Substitutions in an antibody Fv directed at a bacterial PilZ domain-containing protein

Target, a bacterial PilZ domain-containing protein: MVETRRAPRYRVSKSATIGYGRHAPGCVIRDLSITGAAIQVEDQTGIPDEFILFIEEDNLSLPCHVVWRRGYRLGVVFDD

Starting Fv, with heavy (H:) and light (L:) chains each numbered sequentially: VH: EVQLQESGPSLVKPSQTLSLTCSVTGVSITSKYLNWIRKFPGNKFEYMGYILSSGITNYNPSLKSRISFTRDTSKNQFYLKLNSVTTEDTATYYCAIGILSIWGAGTTVTVSS VL: DVVMTQSPVSLPVSLGDQASISCRSSQSLLQLPWLIKVHWFLQKPGQSPKLLIYKNSNRASGVPDRFSGSGSGTDFTFKISRVEAEDLGVYFCFQSTANPRTFGGGTKLEIK

Here is the predicted structure of the unmutated complex.
């Protein structure tokens, strides 16, 4: 039986910004794939379930939604 | 069943604000990403930006100082405002939803004295 | 801005031919090119664009299997295995990952 696999995830340490409304708290991306990311934040307070993940060094904007929250980490899936 | 229709003026004078409406039937705009795109004379598209399902906006940086998107969920409509237009803003304007999976018919706007 | 360069600009074909259109993203702006997602549209005269391929290789609903997309990173290809008269028009690639999102310049598919 061949299982359908998720896209490969790459361990990274990439600075990024969580954009929603007027807010833009910084974060660090710890895992990244074509479909999603694991993001480390200092404080989850007020971060909504839907936002834009900006990776400014690469000029990327990735709208996404949260699929899990654990401590200082968020798991997101990129929306399309 | 899902349909989008742009509406607004076909002629706008330079320095004025262009205002366009996208009316959506067949799906709630709160469940979809909402997009504005324009096509210039000469067959060149420009992506103008989007509204997320939550209402969060993202604009093309080249337009950011002049553009705003809003929506009215009770009317199932979303809107484009483009300030301080010039003749270079003459284009056919399209609204679209999702990953540009469904487009409106487009509305041609001419900016001229 | 990420520039999406399409080639050729014009592609004359006979009905039944295979057609191949290339789209390349500018690499100088990206350190994570594998995140680029490319979509392909057809616009016929007097009509709005129609999505054919999304996320590099997925056919949109109702799109015949003679249409295909491939590629990743910086090089993307759109193919029609056997061109039919209804396939004529201008094809555009579009990337939805870099900010701003950008279209290619178009490829006109026309009868020779």
């Amino acid at each position: 039986m061949v299982e359908t696999r998720r896209a490969p995830r790459y361990r990274v340490s990439k600075s990024a910004t969580i954009g929603y409304g007027r807010h833009a708290p910084g974060c660090v991306i710890r895992d990244l794939s074509i479909t999603g990311a694991a993001i480390q934040v200092e404080d989850q307070t007020g971060i909504p379930d839907e936002f834009i993940l900006f990776i400014e060094e690469d000029n990327l904007s990735l709208p996404c939604h949260v699929v899990w929250r654990r401590g200082y980490r968020l798991g997101v899936v990129f929306d399309d | 069943e899902v349909q989008l229709q742009e509406s607004g003026p076909s002629l706008v004078k330079p320095s004025q604000t262009l205002s366009l409406t996208c009316s959506v039937t067949g799906v709630s705009i709160t469940s979809k990403y909402l997009n504005w795109i324009r096509k210039f004379p000469g067959n060149k598209f420009e992506y103008m930006g989007y509204i997320l399902s939550s209402g969060i906006t993202n604009y093309n940086p080249s337009l950011k100082s002049r553009i705003s998107f809003t929506r009215d969920t009770s009317k199932n409509q979303f809107y484009l405002k483009l300030n301080s237009v010039t003749t270079e803003d003459t284009a056919t304007y399209y609204c679209a939803i999702g990953i540009l999976s469904i487009w409106g018919a487009g509305t041609t706007v001419t900016v001229s004295s | 801005d990420v520039v999406m360069t399409q080639s050729p600009v014009s592609l004359p074909v006979s009905l039944g031919d295979q057609a191949s259109i290339s789209c390349r993203s500018s690499q100088s702006l990206l350190q994570l090119p594998w995140l680029i997602k490319v979509h392909w549209f057809l616009q016929k005269p007097g009509q709005s664009p129609k999505l054919l391929i999304y996320k590099n290789s997925n056919r949109a609903s109702g799109v015949p299997d003679r249409f295909s997309g491939s590629g990743s990173g910086t090089d993307f290809t759109f193919k029609i295995s056997r061109v039919e008269a209804e396939d004529l028009g201008v094809y555009f690639c579009f990337q939805s990952t870099a900010n701003p999102r950008t279209f290619g310049g178009g490829t006109k598919l026309e009868i020779k």

All structures and binding outcomes described here were predicted by computation, and none was measured in an assay.

1. The first mutant carried methionine in place of H:Tyr50 and valine in place of H:Leu52. Both original CDR-H2 residues touched Ile52 and Pro63 of the target (whose residues take no prefix), and the leucine also reached Glu50 and Phe51. The mutant was inferior by the score to the parent sequence, meaning the best design so far. Methionine kept only Pro63 and valine only Ile52, suggesting that the smaller pair covered this patch too thinly.

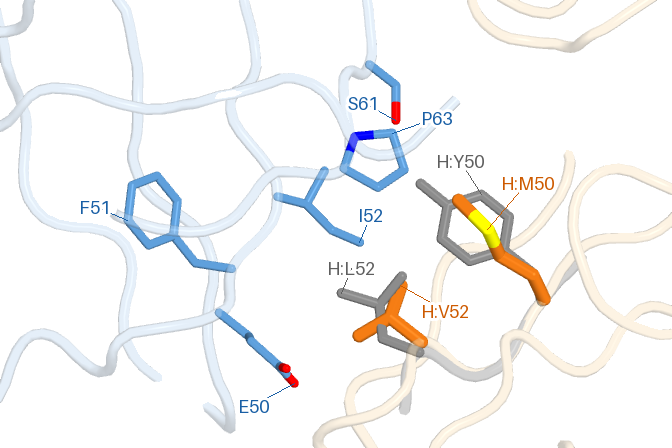
Methionine in place of H:Tyr50 and valine in place of H:Leu52, with old side chains gray, new ones orange, and target residues including Ile52 and Pro63 blue. Each close-up shows one of several predicted models, with close polar atoms joined by dashes; the text counts only contacts that most of the models share.

2. Aspartate was put in place of H:Tyr33, a CDR-H1 residue that lay against Pro63 and hydrogen-bonded to Asp79. The predicted effect was strongly negative. No reliable binding arrangement emerged, possibly because the new carboxylate was repelled by Asp79.

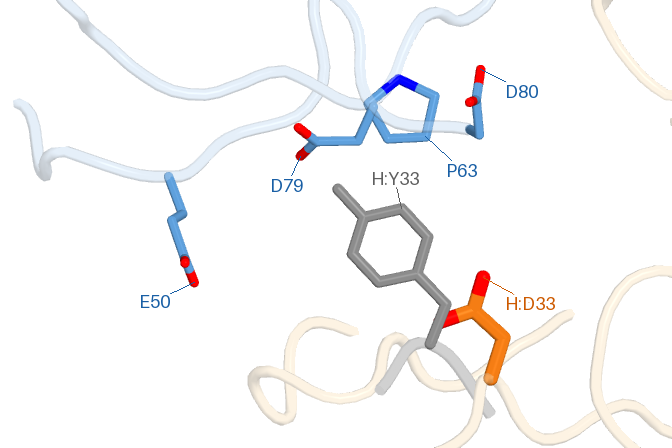
Aspartate in place of H:Tyr33, with target Pro63, Asp79 and Asp80.

3. Glutamate was introduced in place of both H:Thr57 and L:Ser96, which only grazed Ile52 and Ser61, respectively. By the model, this mutant was far less likely to bind. Its placement was uncertain, and two added negative charges may have suited the acidic site poorly.

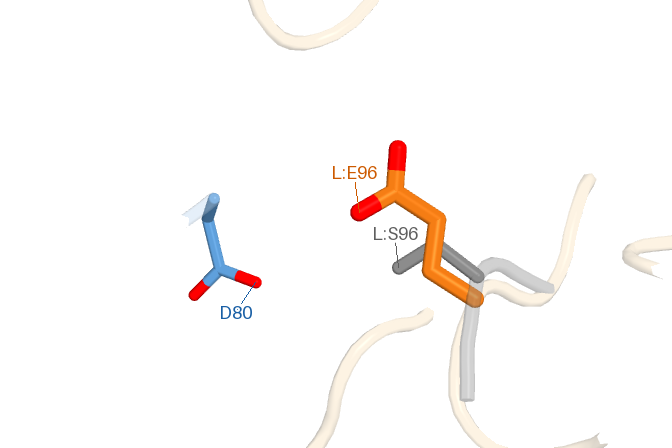
Glutamate in place of L:Ser96, overlaid on the parent's pose, with target Asp80.

4. This mutant had alanine in place of L:Leu30, a CDR-L1 residue in marginal contact with Asp58 and Leu60. It scored as greatly inferior and gave no dependable complex. Such slight contacts did not explain the loss, although the leucine may have supported the loop's shape.

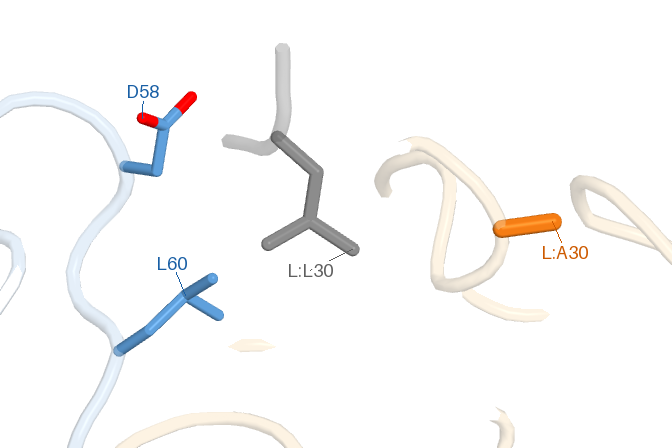
Alanine in place of L:Leu30, overlaid on the parent's pose, with target Asp58 and Leu60.

5. Leucine in place of H:Asn58 was combined with tyrosine in place of L:Asn99. The former asparagine touched Ile52 and Phe54, while the latter made backbone hydrogen bonds with Asn59 and rested on Ser61. Binding became much less likely, by the model. The Fv could not be positioned with confidence; the tyrosine may have crowded CDR-L3, but it was not tested alone.

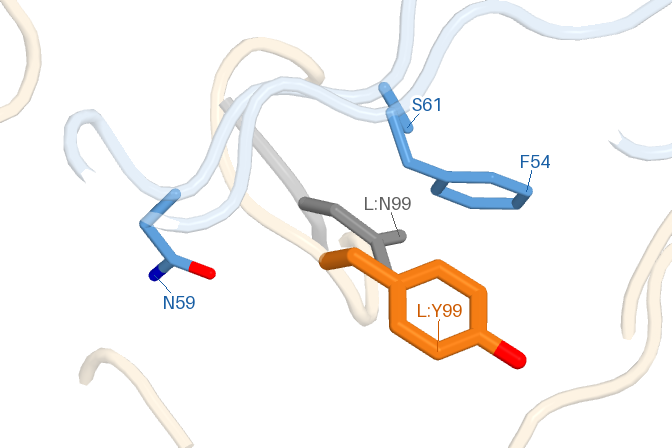
Tyrosine in place of L:Asn99, with target Phe54, Asn59 and Ser61.

6. Glycine was put in place of H:Ser53, which brushed Glu50, and asparagine in place of L:Thr97, whose backbone hydrogen-bonded to that of Ser61. The pair had a large negative predicted effect. Without a trustworthy structure, contacts offered no explanation.

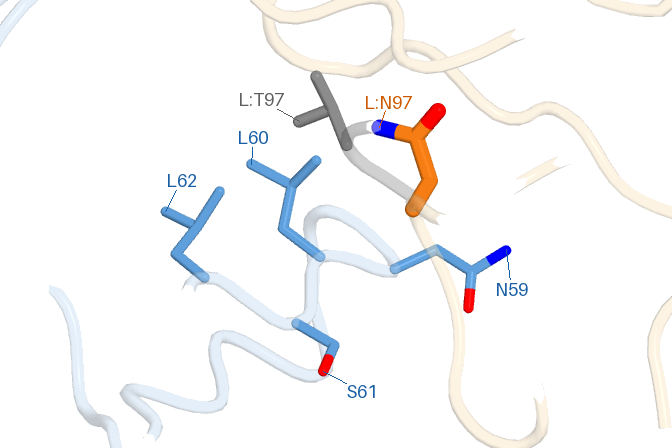
Asparagine in place of L:Thr97, with target Asn59 through Leu62.

7. Asparagine in place of L:Thr97, the backbone partner of Ser61, was then tested alone. It was inferior by the score. The backbone bond survived and asparagine reached Leu60, but CDR-H2 lost contacts with Ile52, Phe54 and Pro63, perhaps through a shift of the Fv. The milder loss implied that H:Gly53 had added to the damage in mutant 6.

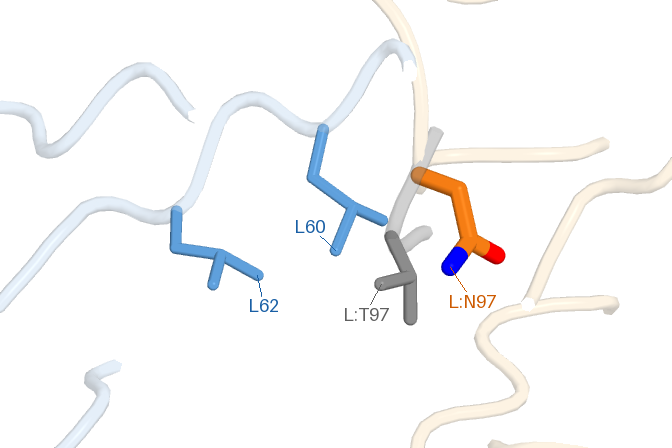
Asparagine in place of L:Thr97, with target Leu60 and Leu62.

8. CDR-L1 received valine in place of L:Trp34 and arginine in place of L:Leu35. The tryptophan had covered the target's Tyr10, Leu32 and Ser33, and the leucine also met Leu32. The predicted effect was negative. Valine settled against Leu32, Leu60 and Leu62, arginine found no lasting partner, and L:Gln31 lost its bonds to Lys14 and Asp58. A charged side chain probably fitted this nonpolar surface badly, though losing the large ring could also have mattered.

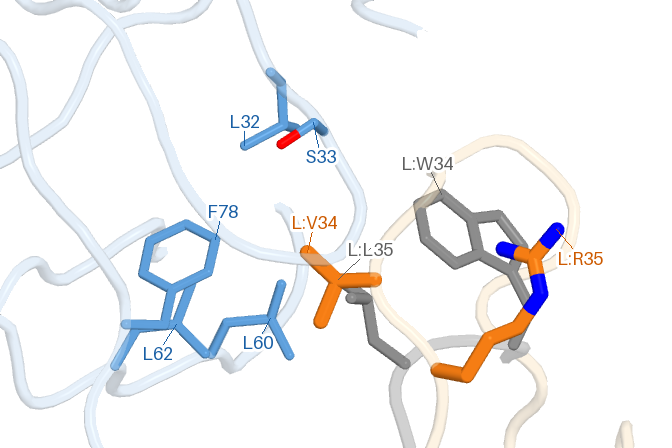
Valine in place of L:Trp34 and arginine in place of L:Leu35, with the parent overlaid on the new pose beside target Leu32, Leu60 and Leu62.

9. Tryptophan was tried in place of H:Tyr50, which leaned on Ile52 and Pro63. The score judged it far inferior, and no convincing complex formed. The larger ring may not have fitted the space that tyrosine occupied.

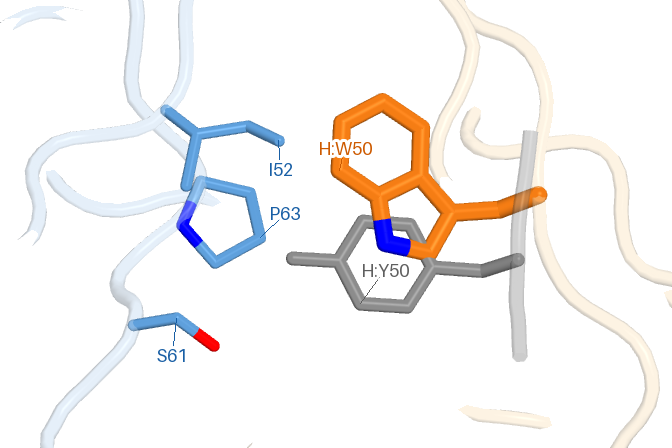
Tryptophan in place of H:Tyr50, with target Ile52, Ser61 and Pro63.

10. This mutant carried glycine in place of H:Ser54, which hydrogen-bonded to Glu50, and tyrosine in place of L:Lys55, which formed a salt bridge with Asp80. The model rated it much less likely to bind. Its orientation was unresolved, plausibly because two acidic target residues lost side-chain partners at once.

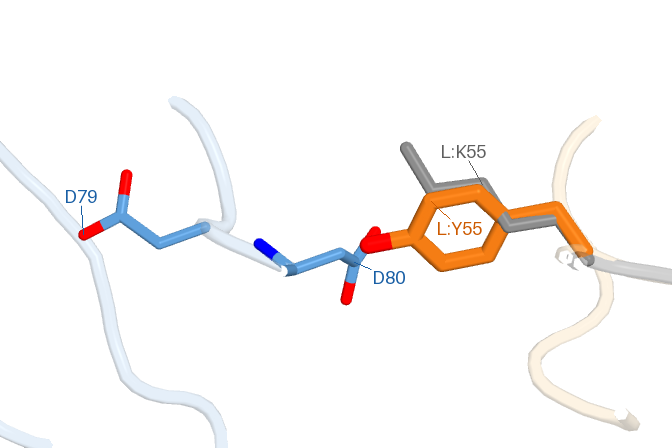
Tyrosine in place of L:Lys55, overlaid on the parent's pose, with target Asp79 and Asp80.

11. Glutamine in place of H:Leu52 accompanied glycine in place of H:Ser54. The leucine had spanned Glu50, Phe51, Ile52 and Pro63, beside the serine's bonds to Glu50. The predicted effect was sharply negative, with no reliable structure. Both nonpolar packing and a hydroxyl bond were probably lost, in unknown proportion.

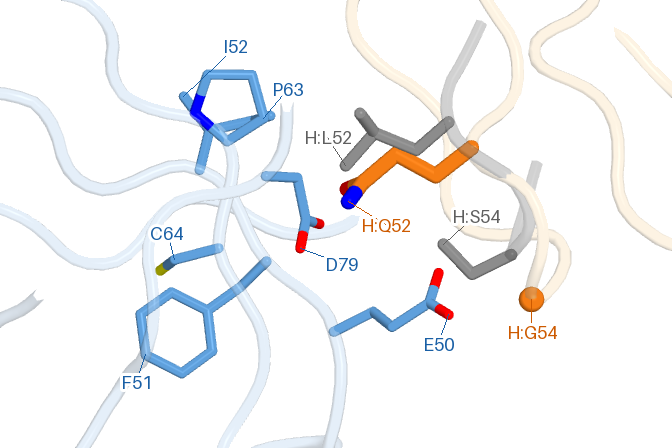
Glutamine in place of H:Leu52 and glycine in place of H:Ser54, with target Glu50, Phe51, Ile52 and Pro63.

12. Leucine in place of H:Asn58 was paired with glutamate in place of L:Leu29. The asparagine sat on Ile52 and Phe54, whereas L:Leu29 scarcely reached Asp58. This mutant was superior by the score and replaced the starting Fv as the parent sequence. H:Leu58 met the same two hydrophobic residues, and L:Glu29 made no persistent contact. Better nonpolar matching was a likely reason, although neither substitution was isolated. The result also cast suspicion on L:Tyr99 in mutant 5.

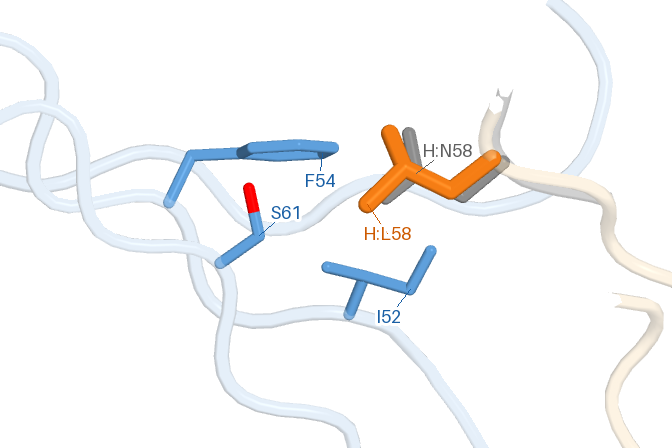
Leucine in place of H:Asn58, with target Ile52, Phe54 and Ser61.

13. Serine was put in place of L:Thr97, which shared a backbone hydrogen bond with Ser61. The predicted effect was positive, and the substitution joined the parent sequence. That bond persisted, L:Ala98 reached Asn59, and H:Ser53 gained a backbone bond to Glu50, although some contacts lapsed, including the bond from L:Lys37 to Ile34. Removing a methyl group may have let CDR-L3 lie more comfortably along the target strand.

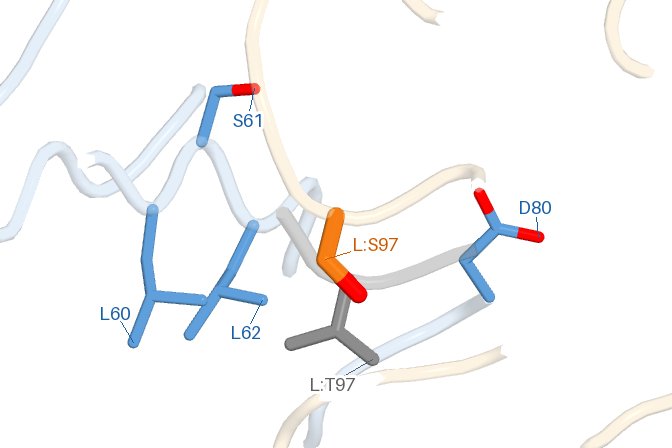
Serine in place of L:Thr97, with target Leu60, Ser61 and Leu62.

14. The next mutant had phenylalanine in place of H:Leu52 and methionine in place of L:Leu35. In the parent, the former leucine touched Glu50, Phe51 and Ile52, and the latter touched Leu32, Ile34, Leu60 and Phe78. By the model, binding was less likely. Methionine added Leu62, but phenylalanine retained only Glu50, and the neighboring serines lost their backbone bonds to that residue. The ring may have displaced CDR-H2.

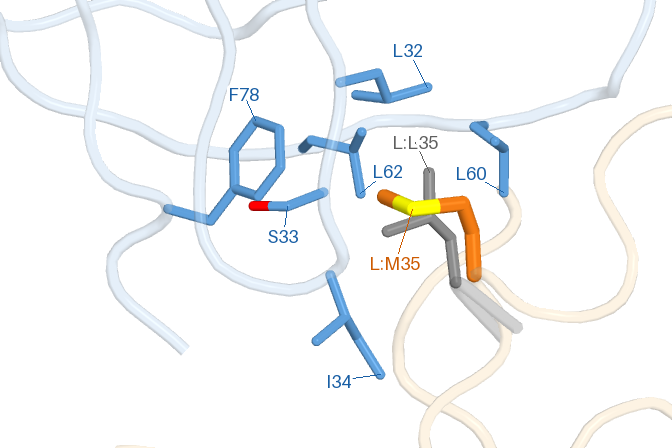
Methionine in place of L:Leu35, with target Leu32, Ile34, Leu60, Leu62 and Phe78.

15. Glutamate was tested in place of L:Ser97, whose backbone paired with Ser61. It proved inferior by the score. Glutamate kept the pairing and touched Leu62, but L:Ala98 left Asn59, and H:Leu52 and H:Ser53 lost contacts with Glu50. As with asparagine, a longer side chain here seemed to disturb the fit elsewhere.

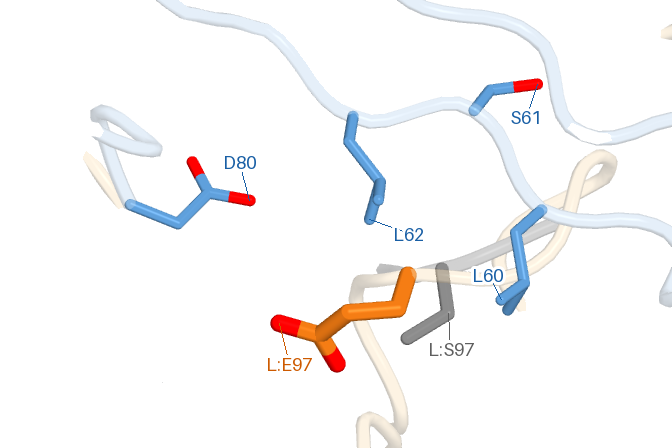
Glutamate in place of L:Ser97, with target Leu60, Ser61 and Leu62.

16. Isoleucine in place of H:Tyr33 came with phenylalanine in place of L:Leu32. The tyrosine contacted Pro63 and Asp79, and the leucine lay among the target's Lys14, Leu32, Ile55, Asp58 and Leu60. The model found this mutant more likely to bind, and it became the parent sequence. L:Phe32 rested on Val12, Lys14, Leu32 and Asp58, H:Ile33 only skimmed the tyrosine's partners, and H:Ile56 regained Ile52. Aromatic packing may have helped, but the credit could not be divided. The hydrogen bond to Asp79 appeared dispensable here.

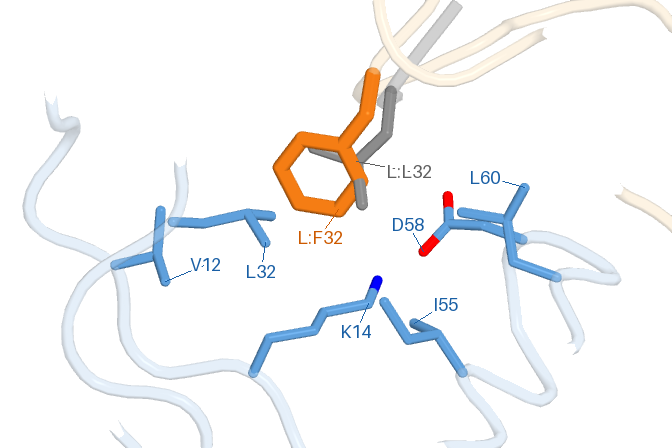
Phenylalanine in place of L:Leu32, with target Val12, Lys14, Leu32 and Asp58.

17. Tyrosine was put in place of H:Leu58, which covered Ile52 and Phe54, and phenylalanine in place of L:Leu35, which met Leu32, Ile34, Leu60 and Phe78. A strongly negative effect was predicted, and the parent sequence stood. Tyrosine kept the same partners, phenylalanine exchanged Ile34 for Ser33 and Leu62, and L:Lys55 traded its salt bridge with Asp80 for a bond to that residue's backbone. Crowding and the lost charge pair may have contributed, though the contacts hardly explained so large a loss.

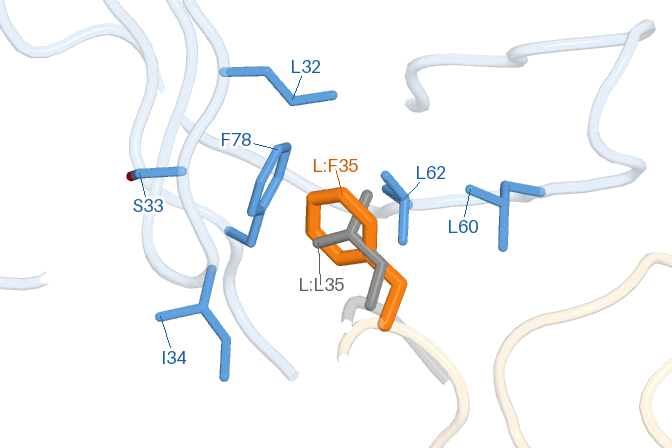
Phenylalanine in place of L:Leu35, with target Leu32, Ser33, Leu60, Leu62 and Phe78.

The best design was mutant 16, far superior by the score to the starting Fv. It had accumulated H:Ile33, H:Leu58, L:Glu29, L:Phe32 and L:Ser97.

Its sequence: VH: EVQLQESGPSLVKPSQTLSLTCSVTGVSITSKILNWIRKFPGNKFEYMGYILSSGITLYNPSLKSRISFTRDTSKNQFYLKLNSVTTEDTATYYCAIGILSIWGAGTTVTVSS VL: DVVMTQSPVSLPVSLGDQASISCRSSQSELQFPWLIKVHWFLQKPGQSPKLLIYKNSNRASGVPDRFSGSGSGTDFTFKISRVEAEDLGVYFCFQSSANPRTFGGGTKLEIK

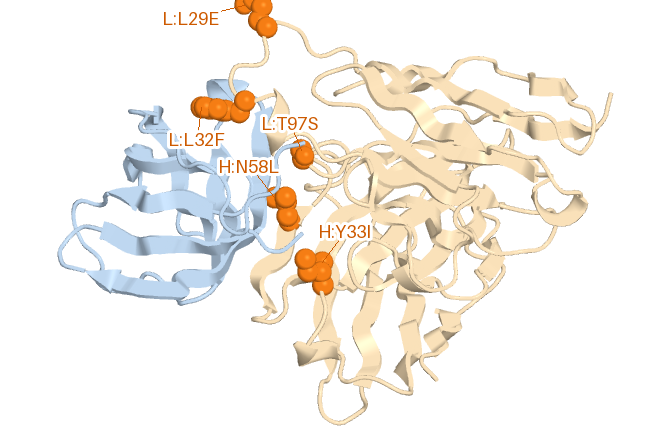
The whole final complex, with the target pale blue, the binder pale orange, and side chains that differ from the start as orange spheres.

The predictions favored a binder that covered two largely nonpolar patches. H:Tyr50, H:Leu52, H:Ile56 and H:Leu58 occupied the surface around Ile52, Phe54 and Pro63. Aromatic L:Phe32 and L:Trp34, with aliphatic L:Leu35, surrounded the target's Leu32. Polar contacts completed the modelled interface: H:Ser53 and H:Ser54 at Glu50, L:Gln31 at Lys14, L:Lys55 at Asp80, and a small serine at L:97 pairing with the backbone of Ser61.

The predictions disfavored aspartate at H:33, tryptophan at H:50, alanine at L:30 and longer side chains at L:97. Paired substitutions also argued, less conclusively, against glycine at H:53 or H:54, tyrosine at L:99, and replacing H:Leu52, L:Leu35 or L:Lys55. A side chain that reached more of the target often scored worse when contacts elsewhere were lost.